# Side-chain requirements for a minibinder against a PilZ domain-containing protein

The site on this PilZ domain-containing protein from Brevundimonas poses a mixed chemical problem. Its strands and loops place aliphatic side chains among arginines, so a binder must cover nonpolar surface while accommodating charged groups that are costly to remove from water. All structures and binding effects described here are computed predictions, not measurements.

Target sequence: MSAAEDPPPDPRRRPRPRVAVSGQIVHGLHREVLDVVVRNLTGGGAKVRLLAPNRMQVTGPIVLRLPSGDHRGVVAWQSGHEVGVKFDPPQG

Starting binder sequence: SNEDEEEILDLFQELWEYMGAADQSPKVFEDLKRRAQRLARRLGLPAKNAKTADELDDFLVEIYQRIKRRAAQ

Structure prediction before any mutation:
């Protein structure tokens, strides 16, 4: 019911859902945790922005932990604070 | 707070959309910057005057780090 006939929507407020979500990369032999914000997410990978206070290098196998579930994969590239993750293929 | 976390994630998304847009309006950039500055002041951080989208992105990281530290205390 739109009986409250609210003011017109602010043009800068988006009707589409938020893509930027909080997440974590778990990496290394000691399973270190790095906070990230997901910038782009597809079935095959993700681009994330590291929230590290210093520029940190992340290499090798990782798990990207998201509210929607975990994605096992590897660091495909890193450019400054941006990290590209390639997800492992689905098993099966 | 949840409100602060929602706001900083909205700012990241809007900034990244601005960076990828065919039309990068200076008014949109200034709005994002002012909102970031206001949030920073509320959290006790210096209200940095980012001059580029990359600088604003770094500033948003500083803000989010403060939000996460406060949420953990």

The 73-residue binder faces the target with helices 1 and 3. Each design is made from, and compared with, the best one so far, called the reference. The starting binder is the first reference.

Design 1. W16Q replaces a helix 1 tryptophan that lies against target V37, R39 and R49. The variant is predicted to be a far worse binder than the reference and is discarded. It cannot be placed reliably on the target, so its contacts are unknown. Glutamine probably lacks the broad surface with which the indole covers both a valine and the neighbouring arginines.

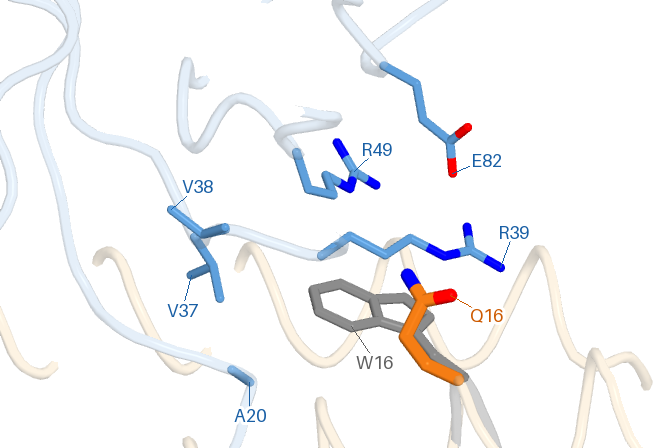
W16Q laid onto the earlier pose, with the old side chain in gray, the new one in orange and target residues, including V37, R39 and R49, in blue. Each close-up shows one of several predicted models, with close polar atoms joined by dashes; the text follows the consensus of the predictions, so the two can differ.

Design 2. W16Y puts a smaller aromatic ring in place of the same tryptophan, beside target V37, R39 and R49. The mutation greatly weakens predicted binding and is not kept. Tyrosine retains only R39. Binder L9 also loses target V37, while binder K68 leaves target L51 and forms a salt bridge with target D35. Aromatic character alone appears insufficient without the size and shape of the indole.

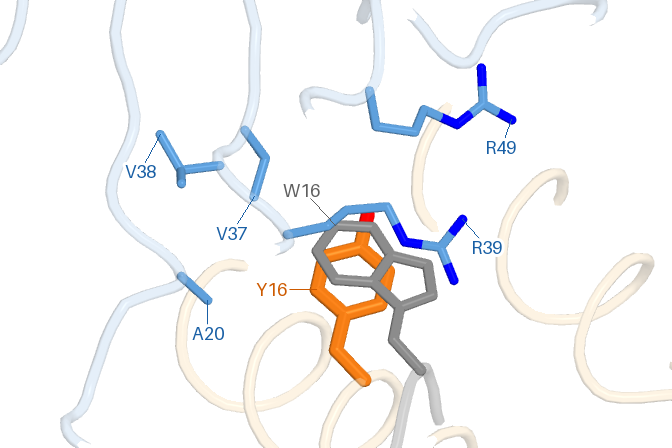
W16Y with target V37, R39 and R49.

Design 3. E6K reverses a helix 1 charge that grazes target R18, and K68M replaces a helix 3 lysine resting against target D35 and L51. The pair seems to hurt modelled binding severely and is dropped. K6 sits near the like charge of R18 and M68 has no persistent partner, although binder Y64 gains a hydrogen bond to target S22. Repulsion and the lost lysine contacts may both contribute, but their effects cannot be separated.

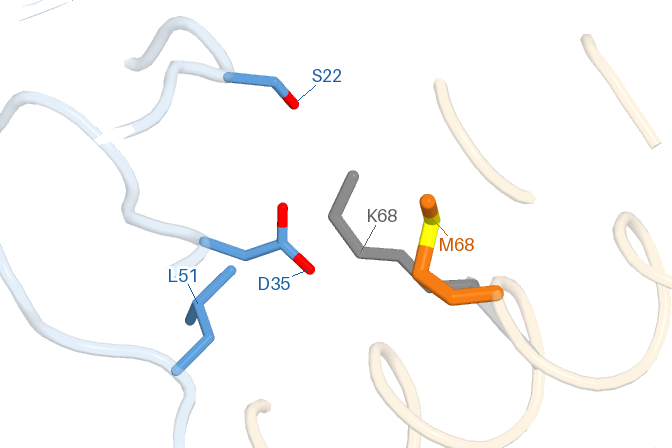
K68M with target S22, D35 and L51.

Design 4. E5T changes a helix 1 glutamate in marginal contact with target S22. Relative to the reference, the predicted interaction is neither appreciably stronger nor weaker, and E5 stays. Threonine makes no lasting contact. Elsewhere, binder E6 gains a salt bridge to target R18, and binder K68 loses target L51. Position 5 appears peripheral to the interface.

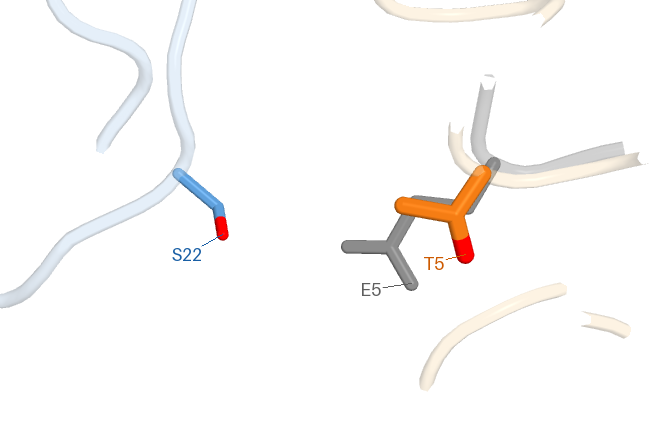
E5T with target S22.

Design 5. W16M substitutes a flexible, nonpolar chain for the indole that covers target V37, R39 and R49. This variant is computed to be a much poorer binder than the reference and is rejected. No dependable bound arrangement emerges. Together with the glutamine and tyrosine results, this suggests that the position needs a large, flat ring system rather than hydrophobicity alone.

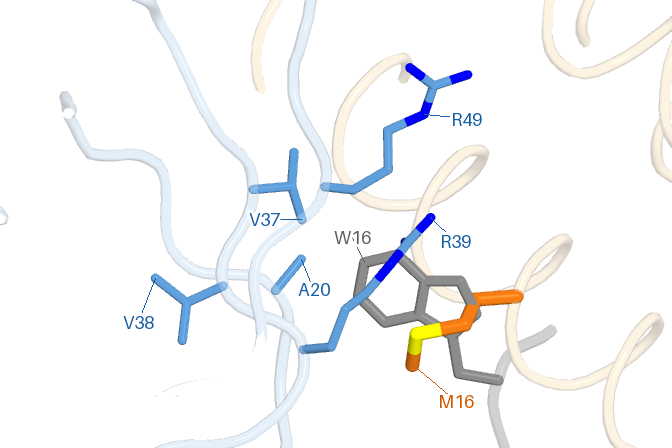
W16M with target V37, R39 and R49.

Design 6. G20D adds a carboxylate one helical turn beyond binder W16, where glycine has no stable contact with the target. The mutation strengthens predicted binding, and this design becomes the reference. D20 forms a salt bridge with target R39. The likely benefit is that an arginine already lying against the tryptophan now also has a charge partner.

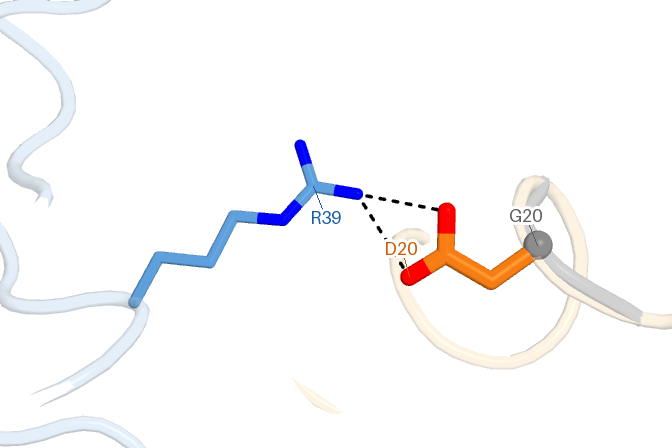
G20D with target R39, the old binder laid onto the new pose.

Design 7. Q65L replaces a helix 3 glutamine that touches target L51 and hydrogen bonds to its backbone. The change seems to do little to computed binding and is not adopted. Leucine cannot form that bond and only brushes L51, which suggests that the glutamine's interactions offer little net benefit.

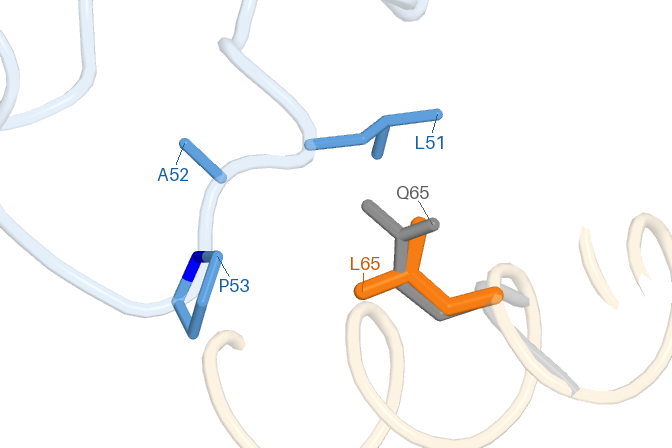
Q65L with target L51, A52 and P53.

Design 8. L9V shortens a helix 1 leucine seated against target V21 and V37. Relative to the reference, it makes the predicted interaction much weaker, so L9 remains. Valine contacts target A20 instead, and binder V61 loses target R49. The shorter, β-branched side chain is still nonpolar but probably cannot reach the valines on the target's strands.

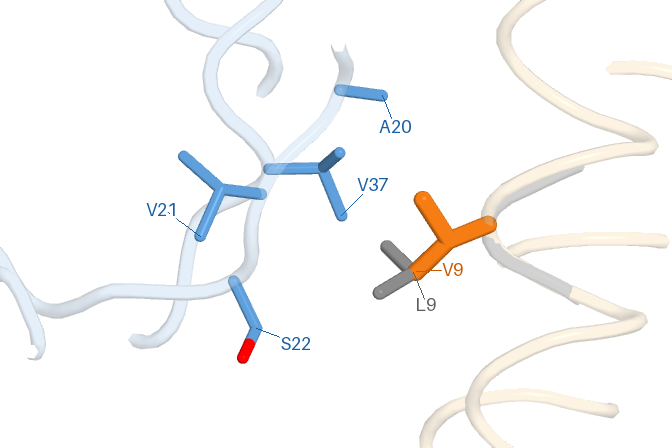
L9V with target A20, V21 and V37.

Design 9. Y64M replaces a helix 3 tyrosine lying across target S22, V37 and L51. The variant is predicted to be a better binder and becomes the reference, now carrying G20D and Y64M. Methionine keeps only the L51 contact, while binder K68 gains a hydrogen bond to target S22. Removing the ring may give the lysine access to the serine, and a flexible chain may fit L51 more comfortably.

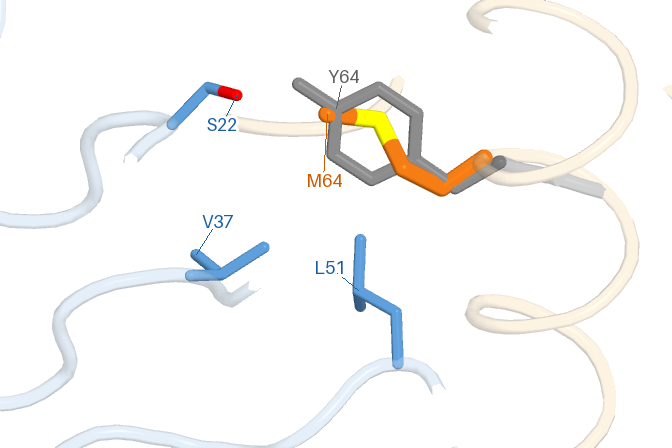
Y64M with target S22, V37 and L51.

Design 10. D58E lengthens a helix 3 aspartate that forms a salt bridge with target R49. It leaves predicted binding essentially unchanged and is not carried forward. Glutamate makes only glancing contact with R49. The bridge may be dispensable because neighbouring binder D57 also pairs with this arginine.

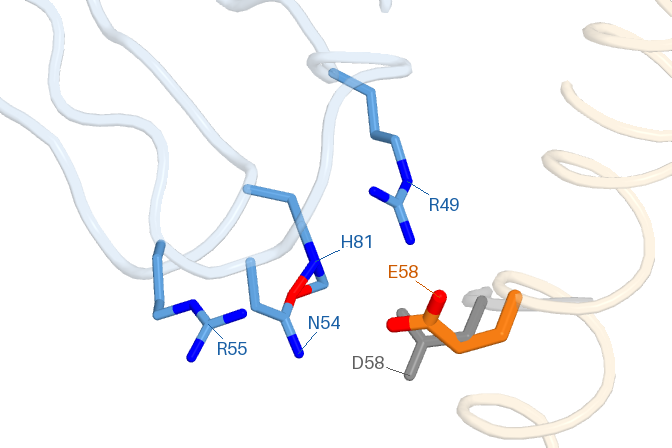
D58E with target R49, N54, R55 and H81.

Design 11. A50P alters a binder loop residue with no regular target contact, and V61A trims a helix 3 valine touching target R49 and L51. The combination seems to help modelled binding, and both mutations enter the reference. P50 remains off the interface, and A61 touches only L51. Binder D57 gains a backbone hydrogen bond with R49, while binder Q65 trades its hydrogen bond to L51 for simple packing. Alanine may let helix 3 settle differently and proline may stiffen the loop, but neither can be credited individually.

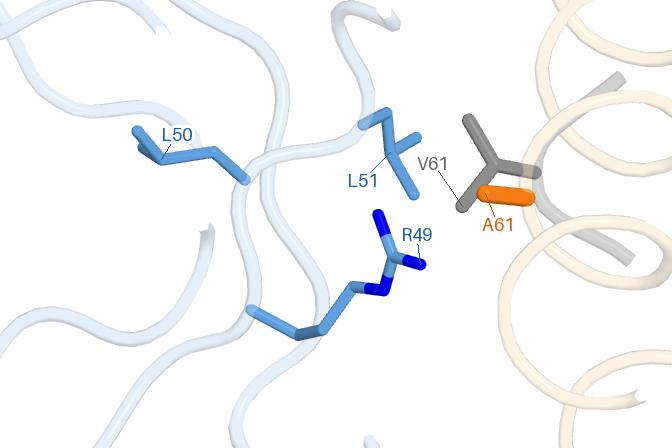
V61A with target R49, L50 and L51.

Design 12. E17K and K68E reverse two charges. Binder E17, on helix 1, pairs with target R16 in the starting complex but has no steady partner in the reference; binder K68 hydrogen bonds to target S22 and lies against target D35. The mutations make the predicted interaction weaker and are discarded. K17 finds no partner, while E68 loses the S22 bond and brings negative charge next to D35. Binder L9 also loses target R18, and binder D57 its backbone bond. Repulsion at position 68 is a plausible cause, though it is not isolated.

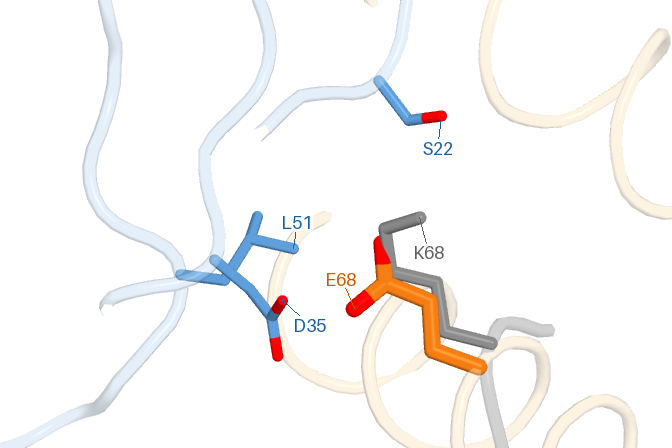
K68E with target S22, D35 and L51.

Design 13. L9D puts a charge where leucine now contacts target R18, A20, V21 and V37, and E17D shortens the unengaged binder glutamate. The variant is expected to be a far worse binder than the reference and is not kept. D9 forms a salt bridge with R18 but gives up the nonpolar contacts, and D17 stays unengaged. Binder K68 gains a salt bridge to target D35. The contacts point toward position 9, although this pair alone cannot establish that.

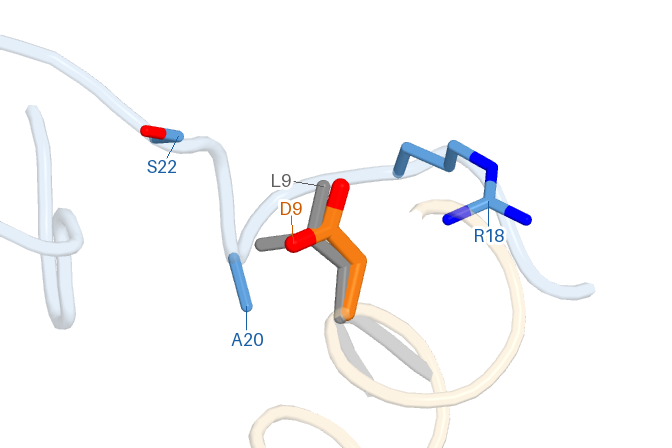
L9D with target R18, A20 and S22, the old binder laid onto the new pose.

Design 14. L9D alone replaces the leucine adjoining target R18, A20, V21 and V37. It sharply weakens predicted binding and is rejected, showing that the loss does not require E17D. D9 again pairs with R18. Among other shifts, binder W16 loses target R49 and gains A20, and binder K68 exchanges its bond to target S22 for a bridge to D35. The new ion pairs apparently cannot compensate for uncovering the nonpolar patch.

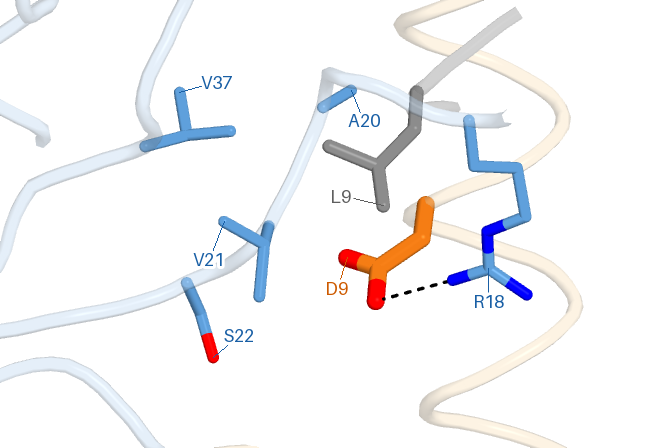
L9D with target R18, A20, V21 and V37.

Design 15. A61I enlarges the alanine beside target L51, and K68M removes the amine from the lysine that engages target S22 and D35. The changes seem to hurt computed binding greatly, and neither is retained. I61 reaches target R49 and L51, and M68 touches D35 and L51 without bonding to S22. Binder Q65 regains its hydrogen bond to L51 as binder D57 loses its backbone bond to R49, reversing the shift in design 11. Bulk at position 61, loss of the amine, or both may be responsible.

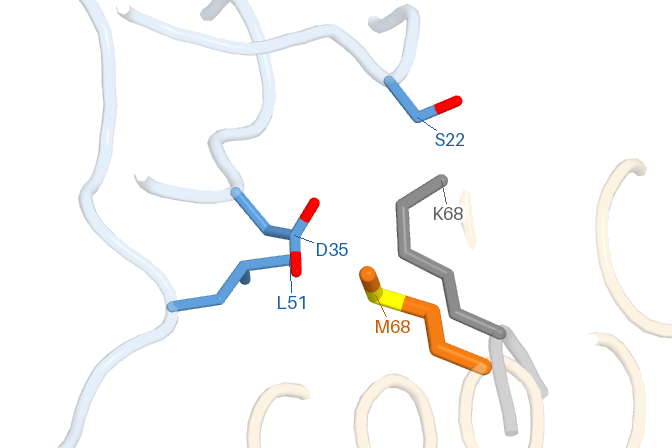
K68M with target S22, D35 and L51.

Design 16. E17N neutralizes the helix 1 glutamate, which has no consistent target contact. The modelled interaction is about as strong as that of the reference, which stands. Asparagine likewise finds no partner, probably explaining the tolerance. The backbone bond between binder D57 and target R49 disappears here too, so it seems not to be essential.

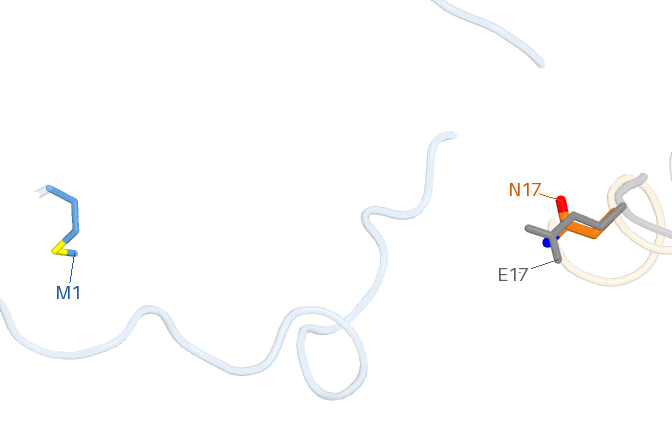
E17N with target M1.

Design 17. L9D again replaces the leucine against target R18, A20, V21 and V37, while M64S shortens the methionine against target L51. The variant is predicted to be a worse binder than the reference and is dropped. D9 now touches A20 and hydrogen bonds to target S22, and S64 keeps L51. Binder F12 gains contact with L51, and binder Q13 with A20. This rearrangement may explain why the penalty is milder than for L9D alone, but aspartate still fails to cover V21 and V37.

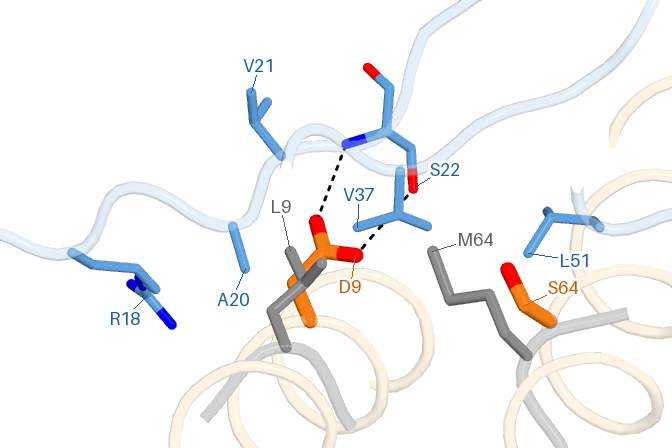
L9D and M64S with target A20, V21, S22, V37 and L51.

Design 18. Q65M replaces the helix 3 glutamine that now simply rests against target L51. It leaves computed binding about the same, and Q65 is kept. Methionine extends across target L51, A52 and P53, while binder D57 loses its backbone bond to target R49. The contacts do not explain why the wider coverage brings no gain.

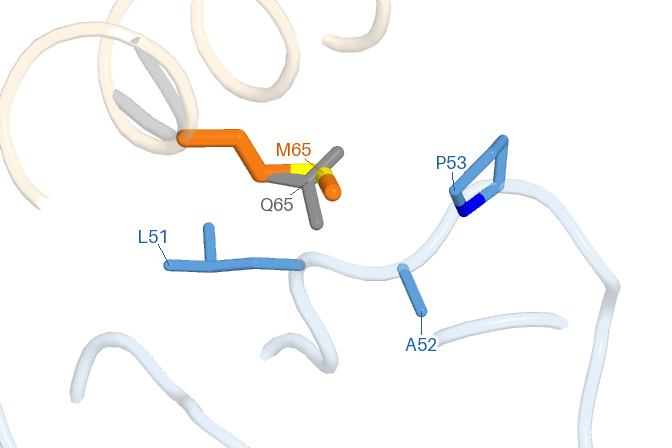
Q65M with target L51, A52 and P53.

Design 19. W16M removes the indole spanning target V37, V38, R39 and R49, and D57F replaces the helix 3 aspartate that holds R49 through a salt bridge and a backbone hydrogen bond. The pair seems to hurt predicted binding badly and is discarded. M16 touches only R39, and F57 leans against R49, which now pairs with binder D54. Binder L9 loses target R18, A20 and V37. Since W16M alone is very damaging, it could account for the result, leaving the effect of D57F unresolved.

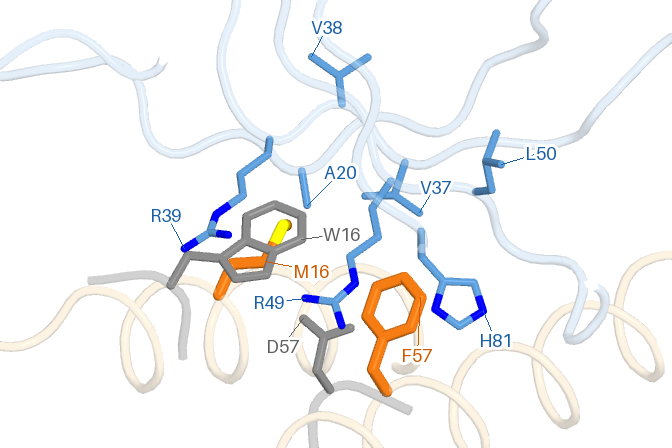
W16M and D57F with target V37, V38, R39 and R49.

The best design overall is design 11, which carries G20D, A50P, V61A and Y64M and is predicted to bind far better than the starting binder.

Final binder sequence: SNEDEEEILDLFQELWEYMDAADQSPKVFEDLKRRAQRLARRLGLPAKNPKTADELDDFLAEIMQRIKRRAAQ

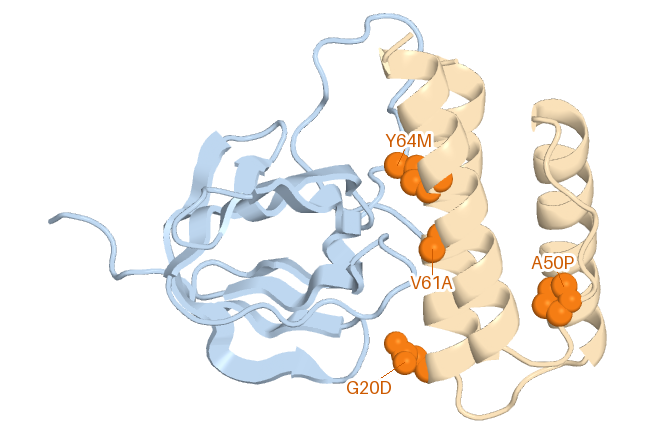
The final complex, with the target in pale blue, the binder in pale orange and side chains that differ from the start as orange spheres.

The predictions favor a binder anchored by two nonpolar residues on helix 1: tryptophan at position 16, spanning target V37, V38, R39 and R49, and leucine at position 9, reaching target A20, V21 and V37. Around them, acidic side chains meet the target's arginines. Aspartate at binder position 20, opposite R39, is beneficial by itself, while binder D10 pairs with R18 and binder D57 and D58 with R49. Binder F12 contacts target V37, and binder Q13 bonds to the backbone of target V19 and A20, although F12, Q13 and D10 are untested by mutation.

On helix 3, the predictions favor methionine over tyrosine at position 64, against target L51. With less certainty, because the evidence comes from paired mutations, they favor alanine at 61, accompanied by proline at loop position 50, and lysine at 68 near target S22 and D35. Binder positions 5, 17, 58 and 65 tolerate the single substitutions tried without benefiting. The predictions argue against shrinking either anchor, against trading nonpolar coverage at position 9 for a salt bridge and, more tentatively, against placing like charges beside target R18 or D35.